# Reading a nanobody interface on a Helicobacter aldolase

The nanobody in this tutorial covers a mostly helical surface of a Helicobacter protein containing a dihydroneopterin aldolase/epimerase domain. Nonpolar side chains lie there among acidic and basic ones. All structures and binding effects described here are computed, and none was measured in an experiment.

Target sequence: MKTKQGVHIHNLVFEAILGILEFERLKPQKISVNLDLFYTQLPNKVYLDYMEIQELIQKMMQENQYLLIEDALKDLSHALKTRYKEITELYLKISKLEISPNSQVGASVKIRYESNL

Starting nanobody: QVQLQESGGGLVQPGGSLRLSCAASGLTSPLAVIGWFRQAPGKEREFVAMILWGFDIIDYADSVKGRFTISRDNGKNTVYLQMDSLKPEDTAVYYCAAAKRPLTSAYRPEAYNSWGQGTQVTVSS

The two are predicted to dock like this:
Amino acid sequence: MKTKQGVHIHNLVFEAILGILEFERLKPQKISVNLDLFYTQLPNKVYLDYMEIQELIQKMMQENQYLLIEDALKDLSHALKTRYKEITELYLKISKLEISPNSQVGASVKIRYESNL
Amino acid sequence: QVQLQESGGGLVQPGGSLRLSCAASGLTSPLAVIGWFRQAPGKEREFVAMILWGFDIIDYADSVKGRFTISRDNGKNTVYLQMDSLKPEDTAVYYCAAAKRPLTSAYRPEAYNSWGQGTQVTVSS
């Protein structure tokens, strides 16, 4: 029996170099990452490890020093789908928490991976 | 600085197998990407396979899927490319390379800043 399962990581907050402004290149800033993904669970296959997914996201964000949020979204979603082929859909949002005094600003991606589509 | 050395190339008949090794020294990050590329005479280097070291994120060129397998040794800084069901079209110099990032660019040789010397693979009857 195939089932559709979800992994949810919300409000993953840490510091990273992110953005194109000079001060953003020099100092880490607080960011939040929100991930919702769905995958097909096959019989006799293990569930996806959300602690591994969280570690991958944080290490990639902290080491790659992305210029654009959109570049980070593209790289992270590609890494997740490449590692976990069974992913059928994901939503990923990255927000800068400190760049604006009255708001959190960011970007997101929603991807549906249809088999053979 | 990452240093790379390939080995395992040779002459093999169509349908045969070879295993290439890439000894990598100086890897310091689980996000290191090791890629295999190949270059046939008169052609540009083309992507074959890659692995993101610490997370075993692996991808292949369509032309080799199901025939080639990339892996790493858990106790060594060595990446392997197992090549099965070899065809004459696989004849090329095979290079391993290391890239910084991003992962989405790891399919292009321009993203790699450390290269091995290359090892010749020849598939002919």

Residues are numbered sequentially along each chain, without an antibody numbering scheme. The nanobody's CDR1 loop lies near target Lys59 and Glu63, CDR2 near Leu56 and Thr82, and CDR3 near Asp75 and His78. Each step makes one mutation in the parent sequence, the best nanobody so far, and is compared with that parent.

## CDR3 and CDR2 against the helices

Does changing leucine 103 to histidine hurt the nanobody's binding?

Prediction: Yes, severely. In the parent, Leu103 rests against target His78 and Ala79, and its backbone hydrogen-bonds to target Asp75. With histidine, no reliable bound arrangement emerges. A flat, polar ring is probably a poor substitute for a branched hydrocarbon here, so leucine stays.

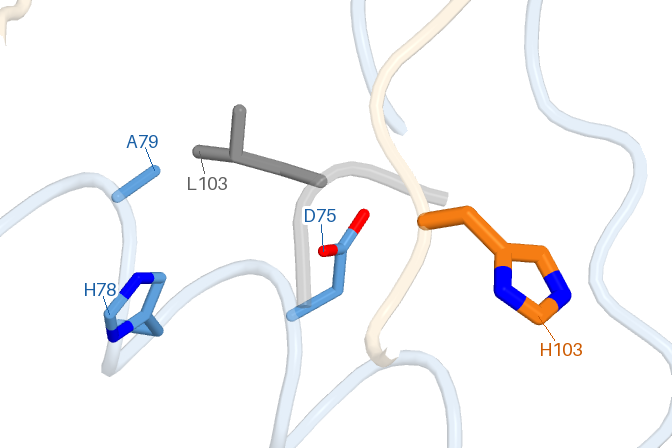
Leucine 103 to histidine, overlaid on the parent's pose near target Asp75, His78 and Ala79, with the old side chain gray, the new one orange and target residues blue. These views use one predicted model apiece and draw its polar contacts as dashes; some don't hold up in repeat predictions, and the text doesn't count them.

Would mutating isoleucine 58 to phenylalanine make the nanobody stick better?

Prediction: No, it makes binding worse. Both side chains only graze target Thr82 and Lys85, so the contacts do not explain the loss. The parent is kept.

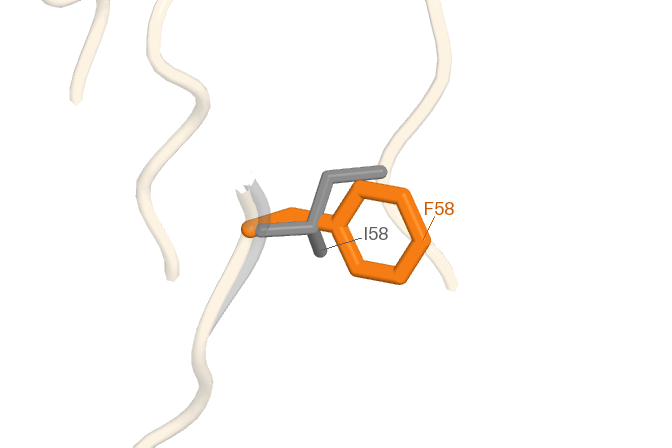
Isoleucine 58 to phenylalanine, with no target residue near enough to draw.

Does phenylalanine 55 to asparagine improve binding, or is it a liability?

Prediction: It is a major liability. The nanobody's Phe55 lies against target Glu55, Leu56 and Lys59, with a backbone hydrogen bond to target Arg83. The mutant cannot be placed with confidence. Small, polar asparagine presumably fails to cover the leucine and the hydrocarbon stems of its charged neighbours, and it is dropped.

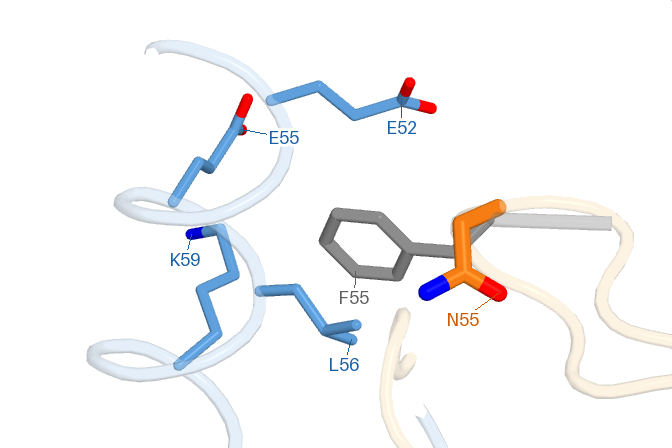
Phenylalanine 55 to asparagine, overlaid on the parent's pose near target Glu52, Glu55, Leu56 and Lys59.

Is binding harmed by changing isoleucine 57 to phenylalanine?

Prediction: Yes, greatly. Ile57 nestles among target Leu56, Ala79, Thr82 and Arg83, whereas the phenylalanine version has no dependable pose. Both residues are hydrophobic, which suggests that shape matters in this niche. Isoleucine remains.

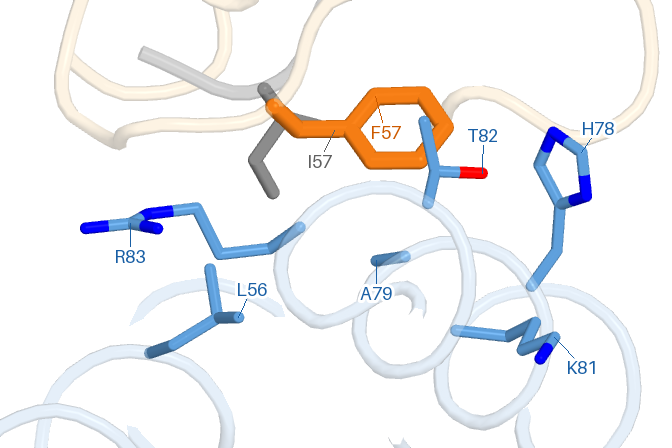
Isoleucine 57 to phenylalanine, overlaid on the parent's pose near target Leu56, Ala79, Thr82 and Arg83.

Does the nanobody hold on better with aspartate 59 mutated to tryptophan?

Prediction: No, it binds far worse. The nanobody's Asp59 sits against target Thr82, and with tryptophan the complex becomes uncertain. The large ring may disrupt a local fit that suits a short, polar residue. The mutation is discarded.

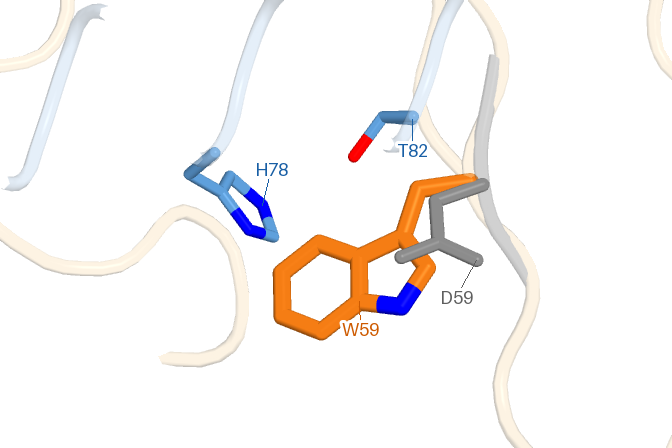
Aspartate 59 to tryptophan, overlaid on the parent's pose near target His78 and Thr82.

## The CDR1 patch and the Thr82 edge

Is serine 29 to alanine an improvement or a liability?

Prediction: It is a liability. Ser29 hydrogen-bonds to target Glu63, while alanine makes no lasting contact. The mutation removes just the hydroxyl, so that bond is the likely source of the difference. Serine is retained.

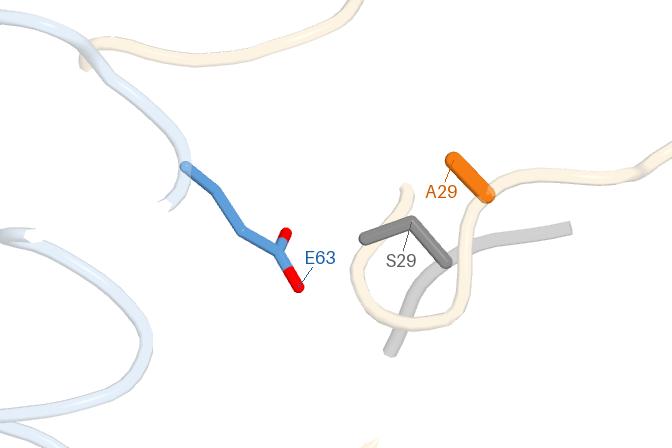
Serine 29 to alanine, beside target Glu63.

Does aspartate 59 to glycine hurt binding?

Prediction: Yes, badly. Glycine has no side chain to lay against target Thr82, and no convincing pose results. Since tryptophan also fares poorly, excess bulk cannot be the whole story. Aspartate, which stays, may help shape this part of the nanobody as well as touch the target.

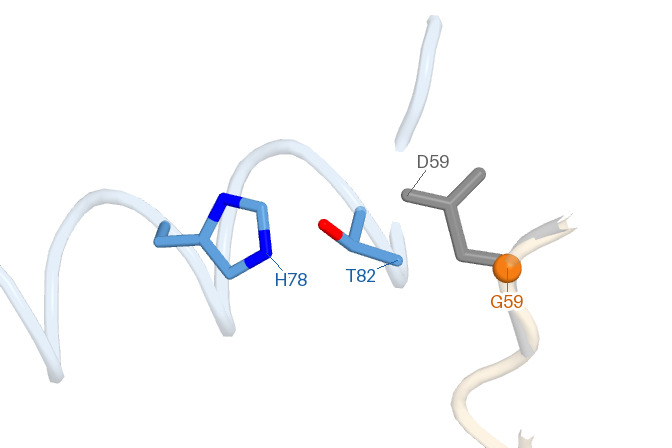
Aspartate 59 to glycine, overlaid on the parent's pose near target His78 and Thr82.

Would leucine 31 to alanine give a tighter binder?

Prediction: No, a much weaker one. Leu31 reaches across target Lys59, Met60 and Glu63, and the alanine mutant lacks a trustworthy pose. A methyl group probably cannot supply the same nonpolar coverage, so the parent stands.

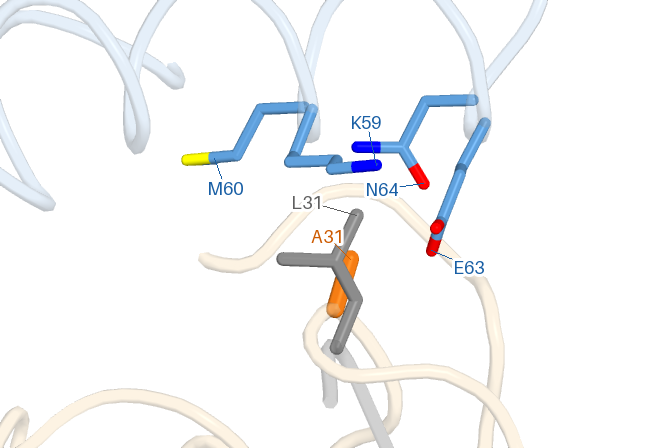
Leucine 31 to alanine, near target Lys59, Met60, Glu63 and Asn64.

Does proline 30 to tyrosine help binding or hinder it?

Prediction: It hinders binding. Tyrosine leans on target Lys59 as proline does, but the nanobody's Leu31 loses its own contact with that lysine. Proline's rigid backbone may help position its neighbour, and it is kept.

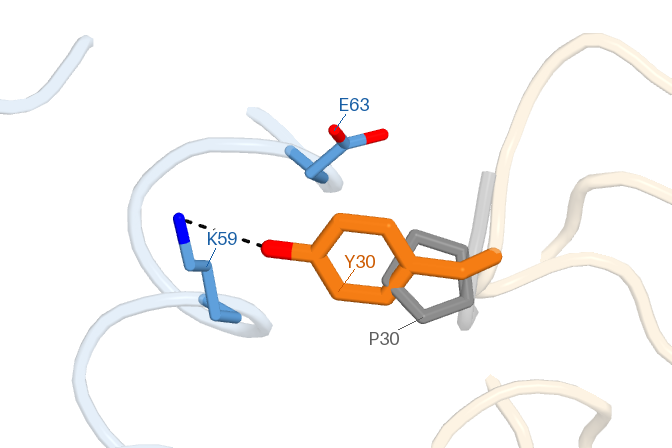
Proline 30 to tyrosine, near target Lys59 and Glu63.

## Around the contacts of all three loops

Does binding suffer when lysine 100 is changed to asparagine?

Prediction: Yes, it does. Neither residue touches the target steadily, yet the nanobody's Pro30 loses contact with target Lys59. This hints at an indirect effect of CDR3 on CDR1. Lysine stays.

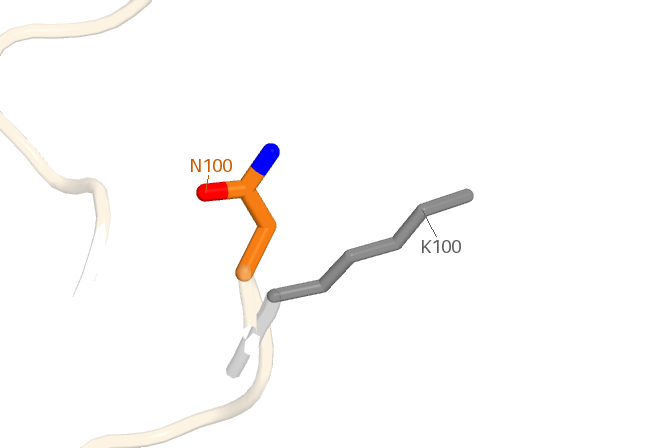
Lysine 100 to asparagine, with no target residue within drawing range.

Does leucine 31 to lysine make the nanobody stick better?

Prediction: No, it makes binding far worse. Leucine's packing on target Lys59, Met60 and Glu63 gives way to an unresolved pose. Lysine could in principle pair with the glutamate, but it also brings charge beside a methionine and another lysine. Together with the alanine result, this suggests a need for nonpolar bulk, and leucine remains.

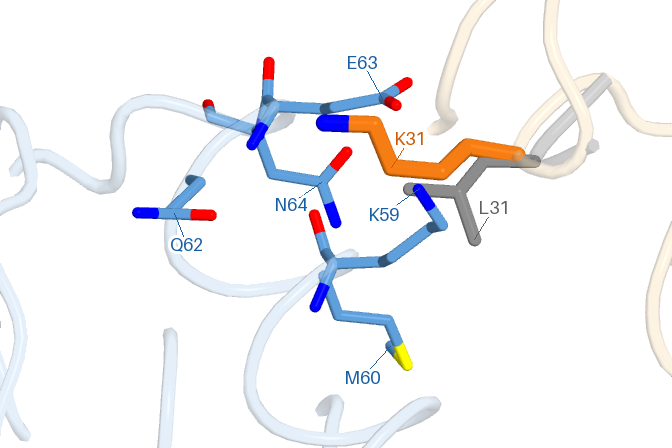
Leucine 31 to lysine, overlaid on the parent's pose near target Lys59, Met60 and Glu63.

Is isoleucine 58 to tyrosine an asset or a liability?

Prediction: A liability, so it is set aside. Tyrosine still brushes target Thr82 but loses the faint contact with Lys85. Phenylalanine keeps that contact and also does worse, so the cause may be how an aromatic ring sits within the nanobody itself.

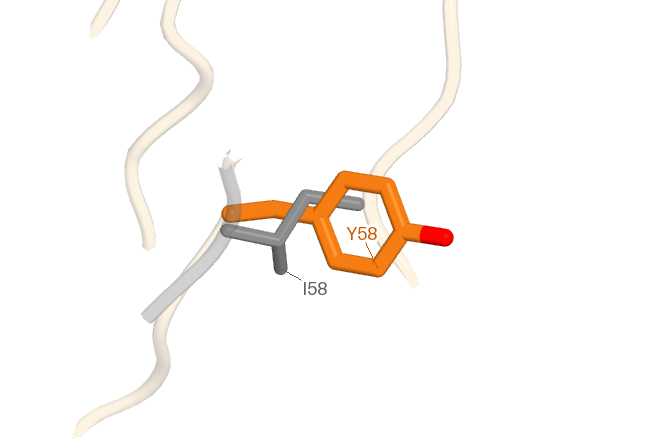
Isoleucine 58 to tyrosine, with no target residue close enough to show.

Does arginine 101 to alanine hurt binding?

Prediction: No, it helps. Arg101 hydrogen-bonds to the backbone of target Asn64, which alanine merely grazes. However, the nanobody's Thr104 gains a side-chain hydrogen bond to target Asp75, alongside its existing backbone bond. Removing the long arginine may let CDR3 settle more favorably. This mutant becomes the parent sequence.

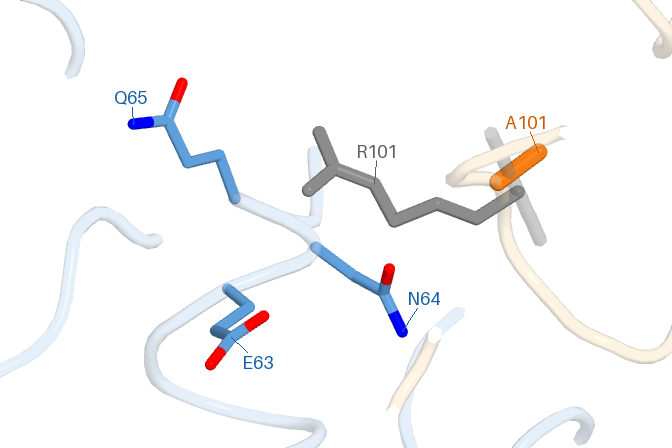
Arginine 101 to alanine, near target Glu63, Asn64 and Gln65.

With Ala101 in place, does leucine 52 to methionine strengthen binding?

Prediction: Yes, it improves binding. Old and new side chains both make only glancing contact with target Leu56, so the contacts leave the gain unexplained. Flexible methionine might fit the surrounding loop better. The parent sequence now carries both Met52 and Ala101.

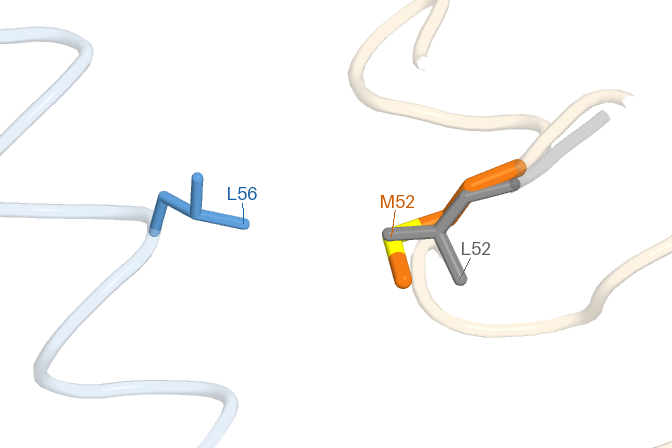
Leucine 52 to methionine, beside target Leu56.

Does isoleucine 57 to proline improve binding, or is it a liability?

Prediction: It is a serious liability. Proline keeps isoleucine's contacts with target Thr82 and Arg83 but loses Leu56 and Ala79. The nanobody's Ile58 gains a backbone hydrogen bond to target Lys85, while its Pro102 leaves target Tyr66 and its Thr104 loses the side-chain bond to target Asp75. As with phenylalanine, the shape seems not to suit the niche, and the mutation is not carried forward.

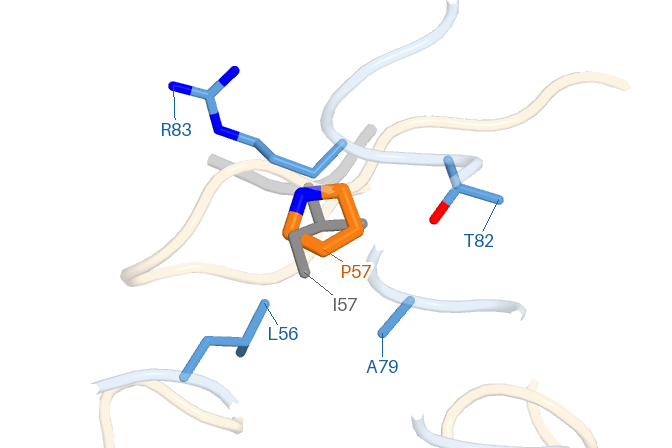
Isoleucine 57 to proline, near target Leu56, Ala79, Thr82 and Arg83.

## The interface as a whole

The best design combines arginine 101 to alanine with leucine 52 to methionine. Its interface is modelled with confidence, and it is predicted to bind far better than the starting nanobody.

Final nanobody: QVQLQESGGGLVQPGGSLRLSCAASGLTSPLAVIGWFRQAPGKEREFVAMIMWGFDIIDYADSVKGRFTISRDNGKNTVYLQMDSLKPEDTAVYYCAAAKAPLTSAYRPEAYNSWGQGTQVTVSS

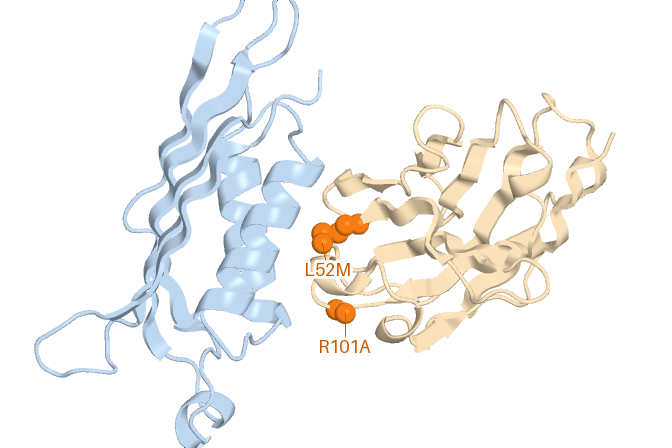
The whole final complex, with the target pale blue, the nanobody pale orange and the changed side chains, Met52 and Ala101, as orange spheres.

The predictions favor well-fitted hydrophobic side chains at the heart of this interface. On the nanobody, these are Leu31 over target Met60, the aromatic Phe55 and branched Ile57 around target Leu56, and Leu103 against target His78 and Ala79.

Around them, the predictions favor a hydroxyl at nanobody position 29 for target Glu63, proline at 30 and a short aspartate at 59 beside target Thr82. The nanobody's Thr104 and Tyr107 hydrogen-bond to target Asp75 and His78 respectively, though neither is tested by mutation. Where contact is light or absent, the preferred residues are methionine at 52, isoleucine at 58, lysine at 100 and a small alanine at 101.

The changes to avoid, by these predictions, are polar replacements at nanobody positions 31, 55 and 103, shrinking 31, proline at 57, glycine at 59, and aromatic rings at 30, 57, 58 or 59.